# Side-chain replacements in a minibinder against a ParE-like toxin

The target was a ParE-like toxin domain-containing protein from a bacterial type II toxin-antitoxin system.

Target sequence: MSYAVEQTRRFSRQYKKLHDNVATDVDDAVDLIAGQPSIGERKKGDLADLFVYNFCSQGQLYLLGYTLDEGVQLVYLETIGPHENFDRDSNPNQRWAAHRSTNPVF

Starting binder sequence: MLSREELLRLYRRILADLRAATSDSEALHVVGKQGEHHKMLPYEDELPPEVRAVYRELMDAAEPRNARRRARRAAAGEAGRAPWRADDDDQ

Structure prediction before any mutation:
């Protein structure tokens, strides 16, 4: 059974900026997530749990963040970007950057 | 945080599973499950050299699989924008 997929404005903007090859790999990742929504690693949050799915594309590790509404079987795509060249977003849970790395977006 | 040895074990396991995958779709799944319930993966430039070398092998092994998947989508007329996004970019 496959979940319906929606996206945030943040995800839409990030996705539109991706290289065509990466966007295609994102599409494959989204299809997989829609079919197996629990595949991502759950990150507990104050507002909502964020699931993070990792995949490789064009020699880089990419992170796809999404949330679930199980009541209506919906995947909400929240964010997408490369792990290694990623934004330096500050986050209260900065364990991702514990040793002076840039953090991925959550 | 995973130790150097734990990181080596993790990436070597993923690499072996990737190489053993019988389809490009299975290969995507193997990479996507890396580090089940891990709290944090270090960035590549933070990896010890030995771990980084295995990480690079993993990335190199994945790319041919990705390229084949992309080619299949293009041949099926599905390259580019995903169907799920057709008119829904201002939500």
């Amino acid at each position: 059974m496959s979940y319906a997929v929606e996206q945030t404005r943040r995800f839409s903007r990030q996705y539109k900026k991706l290289h065509d090859n990466v966007a295609t790999d994102v599409d494959d990742a989204v299809d997989l997530i829609a079919g197996q929504p629990s595949i991502g690693e759950r990150k507990k949050g104050d507002l909502a749990d964020l699931f993070v799915y990792n995949f490789c594309s064009q020699g880089q590790l990419y992170l796809l963040g999404y949330t679930l509404d199980e009541g209506v079987q919906l995947v909400y795509l929240e964010t997408i970007g490369p792990h290694e060249n990623f934004d330096r977003d500050s986050n209260p849970n900065q364990r991702w950057a514990a040793h002076r790395s840039t953090n991925p977006v959550f | 945080m995973l130790s150097r040895e734990e990181l080596l074990r993790l990436y070597r396991r993923i690499l072996a599973d990737l190489r053993a995958a019988t389809s490009d779709s299975e290969a995507l799944h193997v990479v996507g499950k890396q580090g089940e319930h891990h709290k944090m993966l270090p960035y590549e430039d933070e990896l010890p050299p030995e771990v980084r070398a295995v990480y690079r092998e993993l990335m190199d092994a994945a790319e041919p699989r990705n390229a084949r998947r992309r080619a299949r989508r293009a041949a099926a007329g599905e390259a580019g924008r995903a169907p799920w996004r057709a008119d829904d970019d201002d939500q």

Every structure and binding outcome described here was computed by a model, and none was measured.

Step 1. Three binder replacements, Lys33 to Arg, Tyr55 to Asn and Met59 to Glu, left the predicted hold on the target far looser than that of the starting design, our parent sequence. In the parent, Met59 on helix 3 lay against the target's Cys56, Gly59 and Gln60, while the other two residues only grazed the target. The variant could not be placed reliably. A charge in methionine's snug site may have been costly, but the three effects could not be separated.

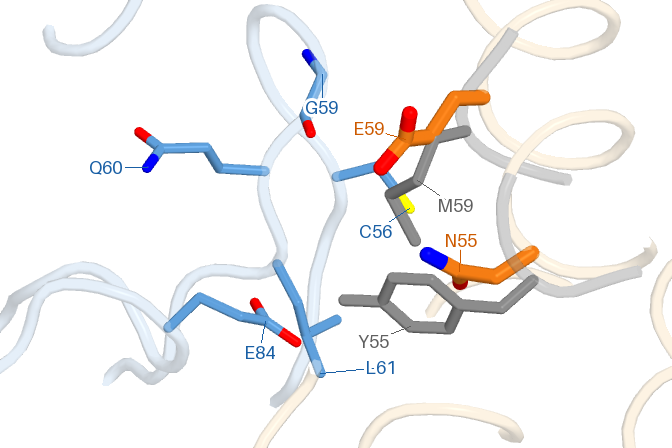
Met59 to Glu and Tyr55 to Asn are overlaid on the parent's pose near target Cys56, Gln60 and Leu61, with old side chains gray, new ones orange and target residues blue. Dashes in these pictures mark polar contacts in a single prediction; the description keeps to bonds found in a majority of the models.

Step 2. Arg70 to Gln likely made the binder far looser than the parent sequence, by the model's estimate. From helix 3, the arginine had rested against the target's Asn21, Thr24 and Asp25 and formed a salt bridge with Asp25. Glutamine can donate hydrogen bonds but has no charge, and no dependable complex emerged, suggesting that this acidic target helix needed a positive partner.

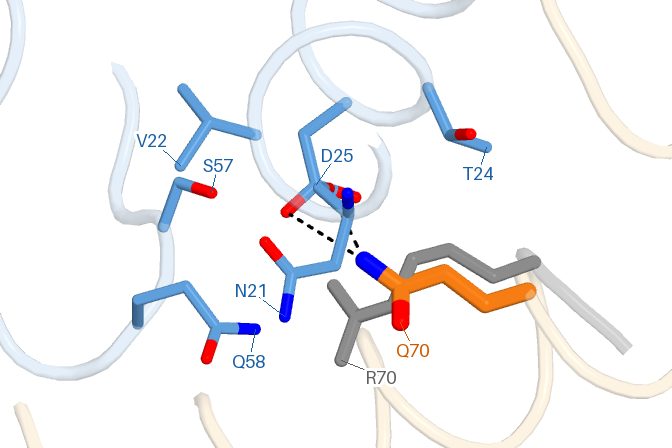
Arg70 to Gln is shown beside target Asn21, Thr24 and Asp25.

Step 3. Once Asp89 to Asn was introduced, the modelled binder became neither tighter nor weaker. This helix 4 residue lost its contact with the target's Lys16 and found no lasting substitute, so that contact apparently mattered little. The parent sequence stayed as it was.

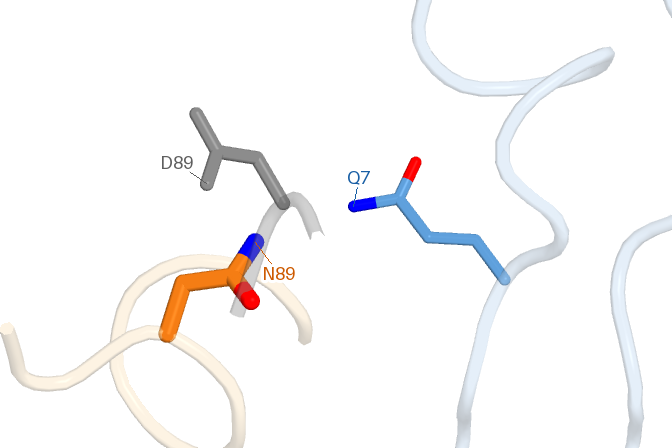
Asp89 to Asn is shown near target Gln7, with the old binder overlaid on the new pose.

Step 4. Against the target, Met40 to Glu made for an essentially unchanged binder in the prediction. Neither side chain at this loop position engaged the target steadily. Nearby contacts appeared, including a hydrogen bond from the binder's Gln34 backbone to the target's Asn54, but brought no net benefit, and the replacement was not kept.

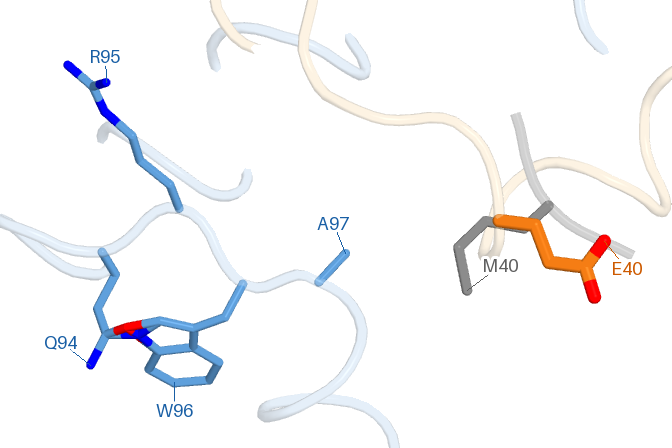
Met40 to Glu is shown with target Gln94, Arg95, Trp96 and Ala97.

Step 5. Arg56 to Met, within the binder's helix 3, was predicted to disfavor binding. Arginine had donated a hydrogen bond to the backbone of the target's Gly59, whereas methionine has no side-chain donor and made no persistent contact. That loss probably outweighed the new contacts of the binder's His38 with the target's Lys43 and Val52.

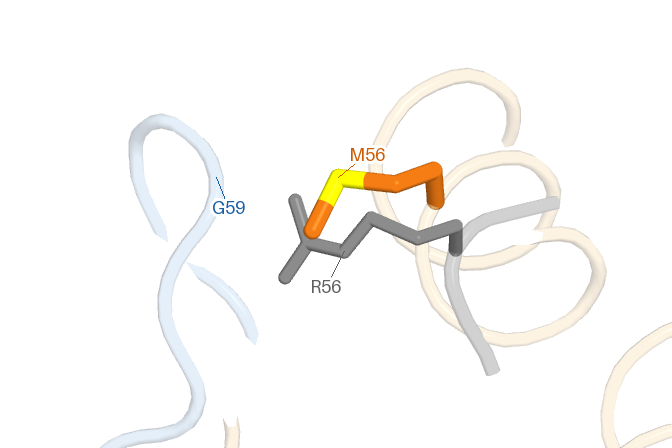
Arg56 to Met is shown beside target Gly59.

Step 6. His38 to Lys, Met40 to Lys and Ala82 to Asn probably left the modelled binder holding the target much less tightly. All three sat in loops. His38 had hydrogen-bonded to the target's Glu41, Ala82 had touched its Asp27, and Met40 had no regular partner. Lys38 might have been repelled by the target's Lys43, but without a trustworthy bound structure the cause remained open.

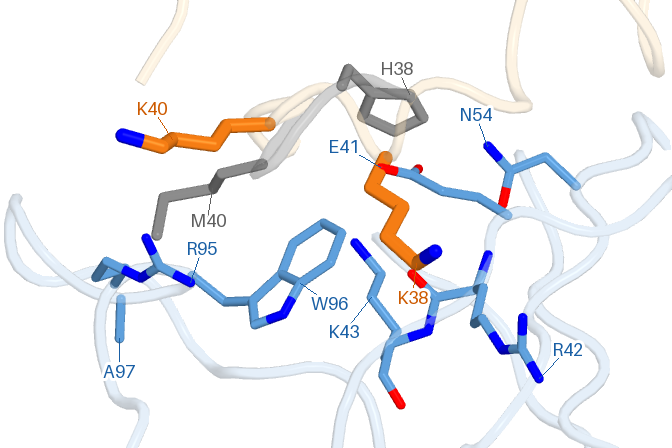
His38 to Lys and Met40 to Lys are overlaid on the parent's pose near target Glu41, Lys43 and Arg95.

Step 7. Ser25 to Ile, His38 to Tyr and Lys39 to Glu left the predicted hold tighter than that of the parent sequence. On helix 2, Ile25 reached the target's Leu32, where serine had made no stable contact. Tyr38 gave up histidine's hydrogen bond but spread its larger ring across the target's Glu41, Lys43, Val52 and Leu63. Glu39 formed a salt bridge with the target's Lys43, which lysine had only brushed, although it also approached the like-charged Glu41. Added hydrophobic contact and charge pairing could both have helped, and all three replacements passed into the new parent sequence.

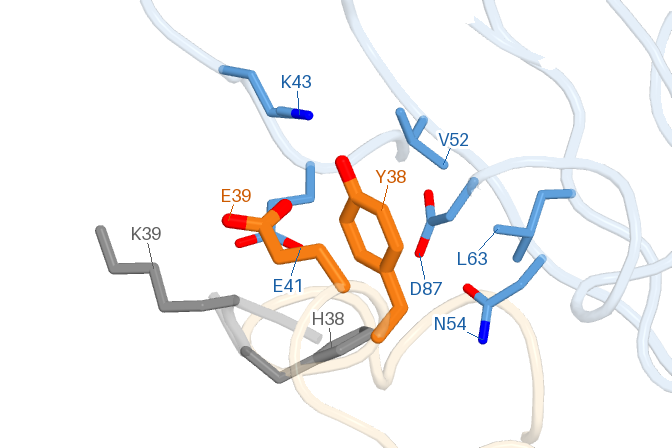
His38 to Tyr and Lys39 to Glu are shown with target Glu41, Lys43, Val52 and Leu63, with the old binder overlaid on the new pose.

Step 8. Tyr55 to Phe, Arg56 to Pro and Arg70 to Gln, all on helix 3, were expected to make a far looser binder than the parent sequence. No convincing bound arrangement was found. Tyr55 had only skimmed the target's Leu61, but proline could not supply Arg56's hydrogen bond to target Gly59 and may have distorted the helix. Gln70 removed the charge facing target Asp25, a replacement that had been very damaging alone in step 2.

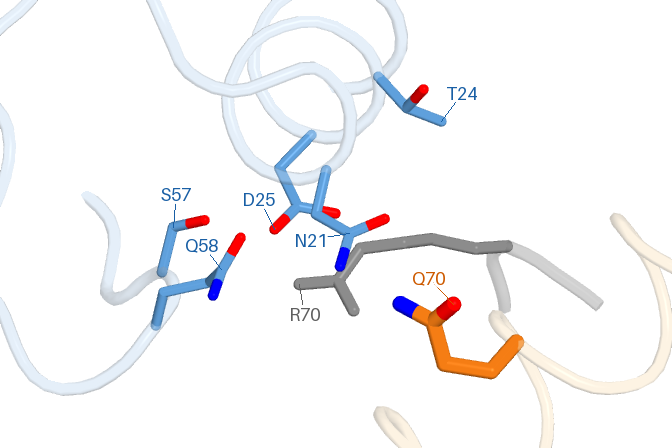
Arg70 to Gln is overlaid on the parent's pose near target Asn21, Thr24 and Asp25.

Step 9. Once His29 to Tyr, Tyr55 to Trp and Arg69 to Val were introduced, the binder became far weaker in the model. Tyr29, on helix 2, still met the target's Ile39 but lost histidine's contact and hydrogen bond with Tyr53. Trp55 remained marginal. Val69, on helix 3, touched the target's Asp28 but could not reproduce arginine's salt bridges to Asp25 and Asp28. The binder's Gly32 also lost its backbone pairing with target Asn54, so several losses could have contributed.

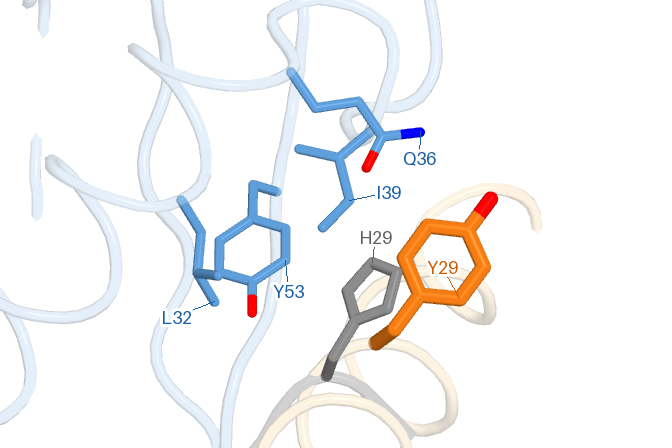
His29 to Tyr is shown among target Leu32, Gln36, Ile39 and Tyr53.

Step 10. Against the target, Asn66 to Lys made for a far worse predicted binder. The asparagine, on helix 3, had sat against the target's Asp25 and hydrogen-bonded to the backbone of its Cys56. With lysine, the binder's placement became uncertain. A positive charge near aspartate might look attractive, but the site seemed to need the short amide's fit.

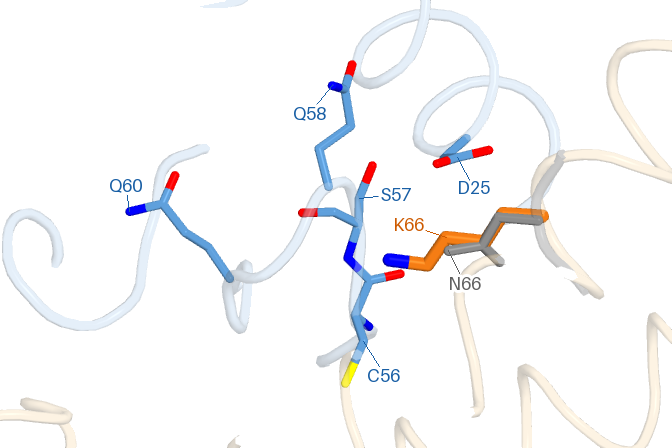
Asn66 to Lys is overlaid on the parent's pose near target Asp25, Cys56 and Gln58.

Step 11. His29 to Asn, Tyr43 to Asn and Arg70 to Lys, within the binding region, strongly disfavored computed binding. Asn29 traded the target's Ile39 and Tyr53 for Leu32, and Asn43 kept target Glu84 while losing His83 and Arg88. Lys70 preserved the salt bridge to target Asp25, so retaining that charge was not enough to protect this combination. No single replacement could be blamed.

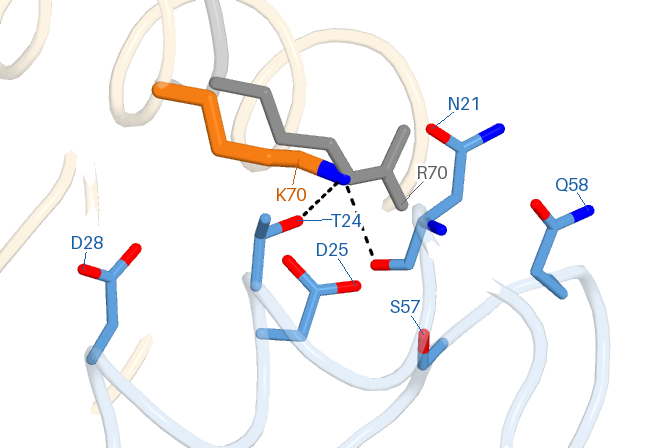
Arg70 to Lys is shown beside target Asn21, Thr24 and Asp25.

Step 12. Gly35 to Arg probably left the modelled binder holding on about as tightly as before. Glycine had made only glancing contact from its loop, and arginine merely skirted the target from Ser38 to Glu41. The binder's His37 took up contact with target Glu41 as its Glu36 and Tyr38 lost interactions there, perhaps an even exchange. The parent sequence was retained.

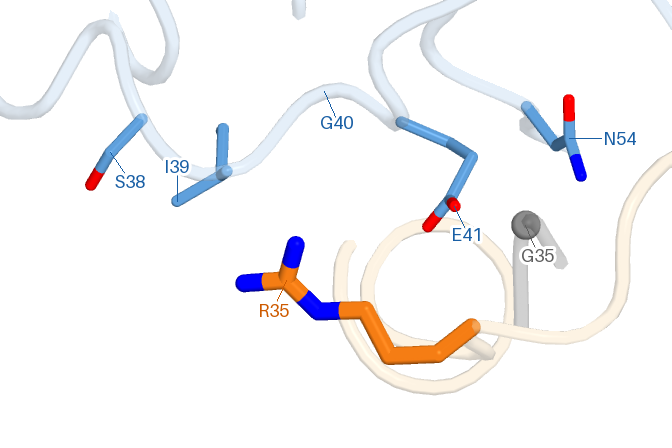
Gly35 to Arg is shown near target Ser38, Ile39, Gly40 and Glu41.

Step 13. Leu28 to Pro left the predicted hold far looser than that of the parent sequence. Leucine had nestled against the target's Asp28 and Phe55, and the variant gave no credible complex. Proline removes both that hydrophobic reach and a backbone hydrogen-bond donor, so it may have damaged helix 2 as well as the contact.

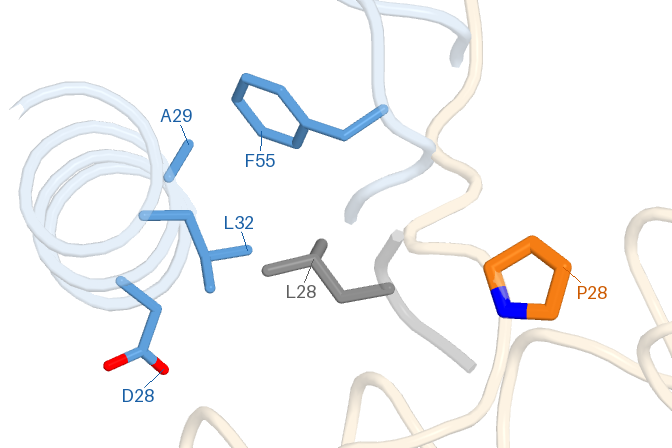
Leu28 to Pro is overlaid on the parent's pose near target Asp28, Leu32 and Phe55.

Step 14. Tyr38 to Leu likely made the binder looser than the parent sequence, according to the prediction. Leucine touched the target's Leu61 in place of the broad patch of Glu41, Lys43, Val52 and Leu63. Hydrophobicity alone seemed insufficient at this loop position, where tyrosine offered a wide ring with a polar tip.

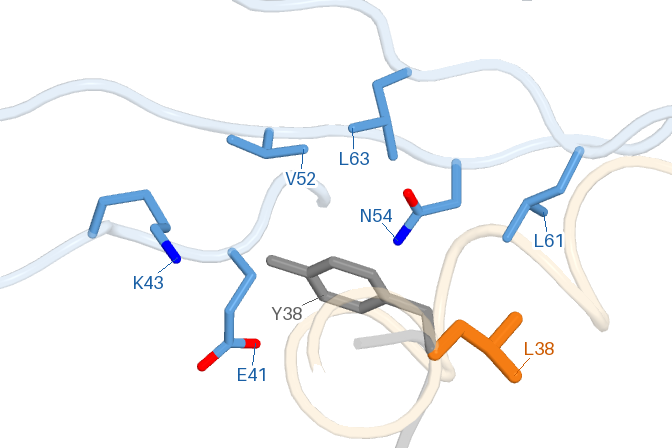
Tyr38 to Leu is shown among target Lys43, Val52, Leu61 and Leu63.

Step 15. Once Tyr43 to Asp was introduced, computed binding became neither tighter nor weaker. This loop residue gave up the target's His83, Glu84 and Arg88 and put a negative charge near Glu84. New contacts, including a hydrogen bond from the binder's Leu41 backbone to target His83, may have compensated, or the tyrosine may have contributed little. The replacement was not carried forward.

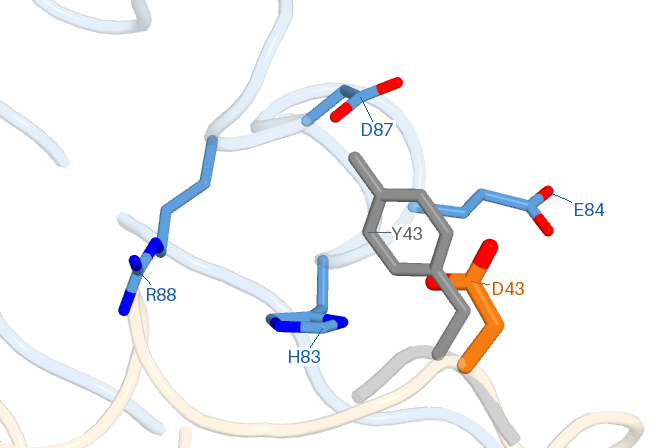
Tyr43 to Asp is shown with target His83, Glu84 and Arg88.

Step 16. Against the target, Glu36 to Val made for a far better predicted binder. The backbone hydrogen bond at this loop position switched from the target's Glu41 to its Asn54. The binder's His37 now met target Glu41, while Tyr38 shifted its packing from target Glu41 and Lys43 to His83 and Phe86. Removing an acid beside Glu41, together with valine's preference for an extended backbone, plausibly let the loop settle better along the target's strands. This variant became the parent sequence.

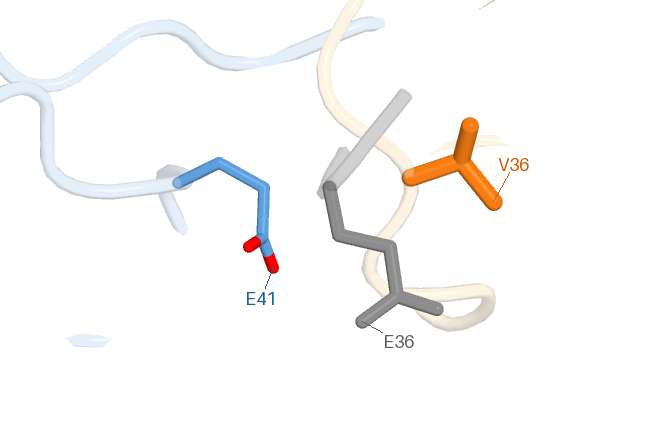
Glu36 to Val is shown beside target Glu41.

Step 17. Arg69 to Lys, within the binder's helix 3, was predicted to disfavor binding strongly. Lysine still touched the target's Asp28 but lost the salt bridges to Asp25 and Asp28. Farther away, the hydrogen bonds from binder Val36 to target Asn54 and from binder Tyr38 to target Asp87 also disappeared. Since the charge was unchanged, arginine's broad guanidinium group was probably what allowed it to span the aspartates.

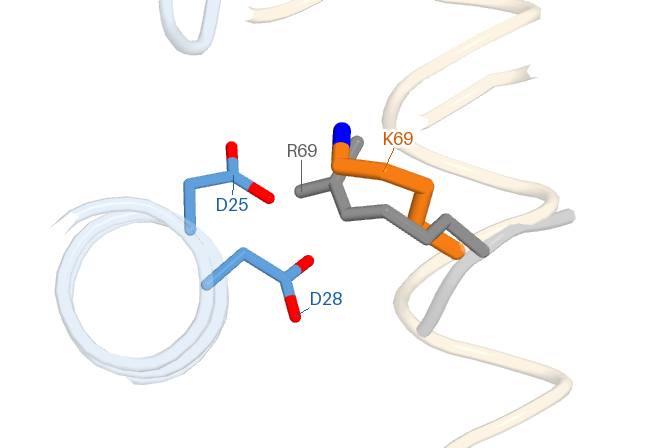
Arg69 to Lys is shown with target Asp25 and Asp28.

The best design overall came from step 16. It carried Ser25 to Ile, Glu36 to Val, His38 to Tyr and Lys39 to Glu, and was predicted to bind far better than the start, with a confidently modelled interface.

Final binder sequence: MLSREELLRLYRRILADLRAATSDIEALHVVGKQGVHYEMLPYEDELPPEVRAVYRELMDAAEPRNARRRARRAAAGEAGRAPWRADDDDQ

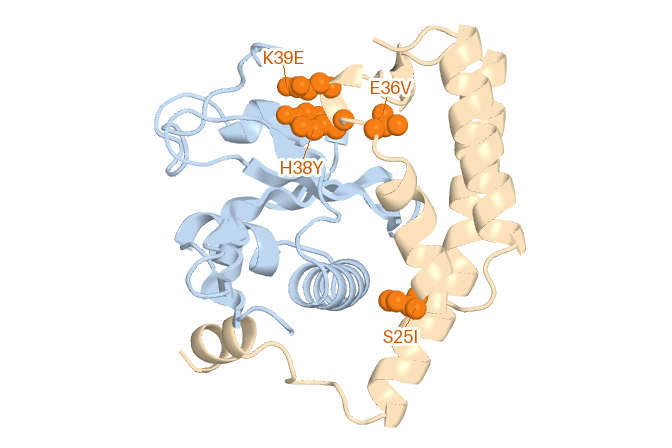
The whole final complex is shown with the target pale blue, the binder pale orange and the side chains that differ from the start as orange spheres.

Taken together, the predictions favored arginines at binder positions 69 and 70, facing the target's Asp25 and Asp28, and hydrogen bonds from binder Arg56 and Asn66 to the target's backbone. They favored leucine at position 28, against target Phe55. In the binder's loop, they preferred valine to glutamate at 36 and an aromatic tyrosine to leucine at 38. Hydrophobic Ile25 and acidic Glu39 were supported only as part of a group, and His29 and Met59 were likewise never changed alone. The binder's Trp84 lay in a largely hydrophobic target patch including Val5, Phe11, Val30 and Leu77, but its importance went untested.

The predictions argued against proline in the binder's contacting helices, against neutralizing Arg70, and against lysine at 66 or 69, even though the opposing surface was acidic. The single replacements tried at binder positions 35, 40, 43 and 89 made little predicted difference.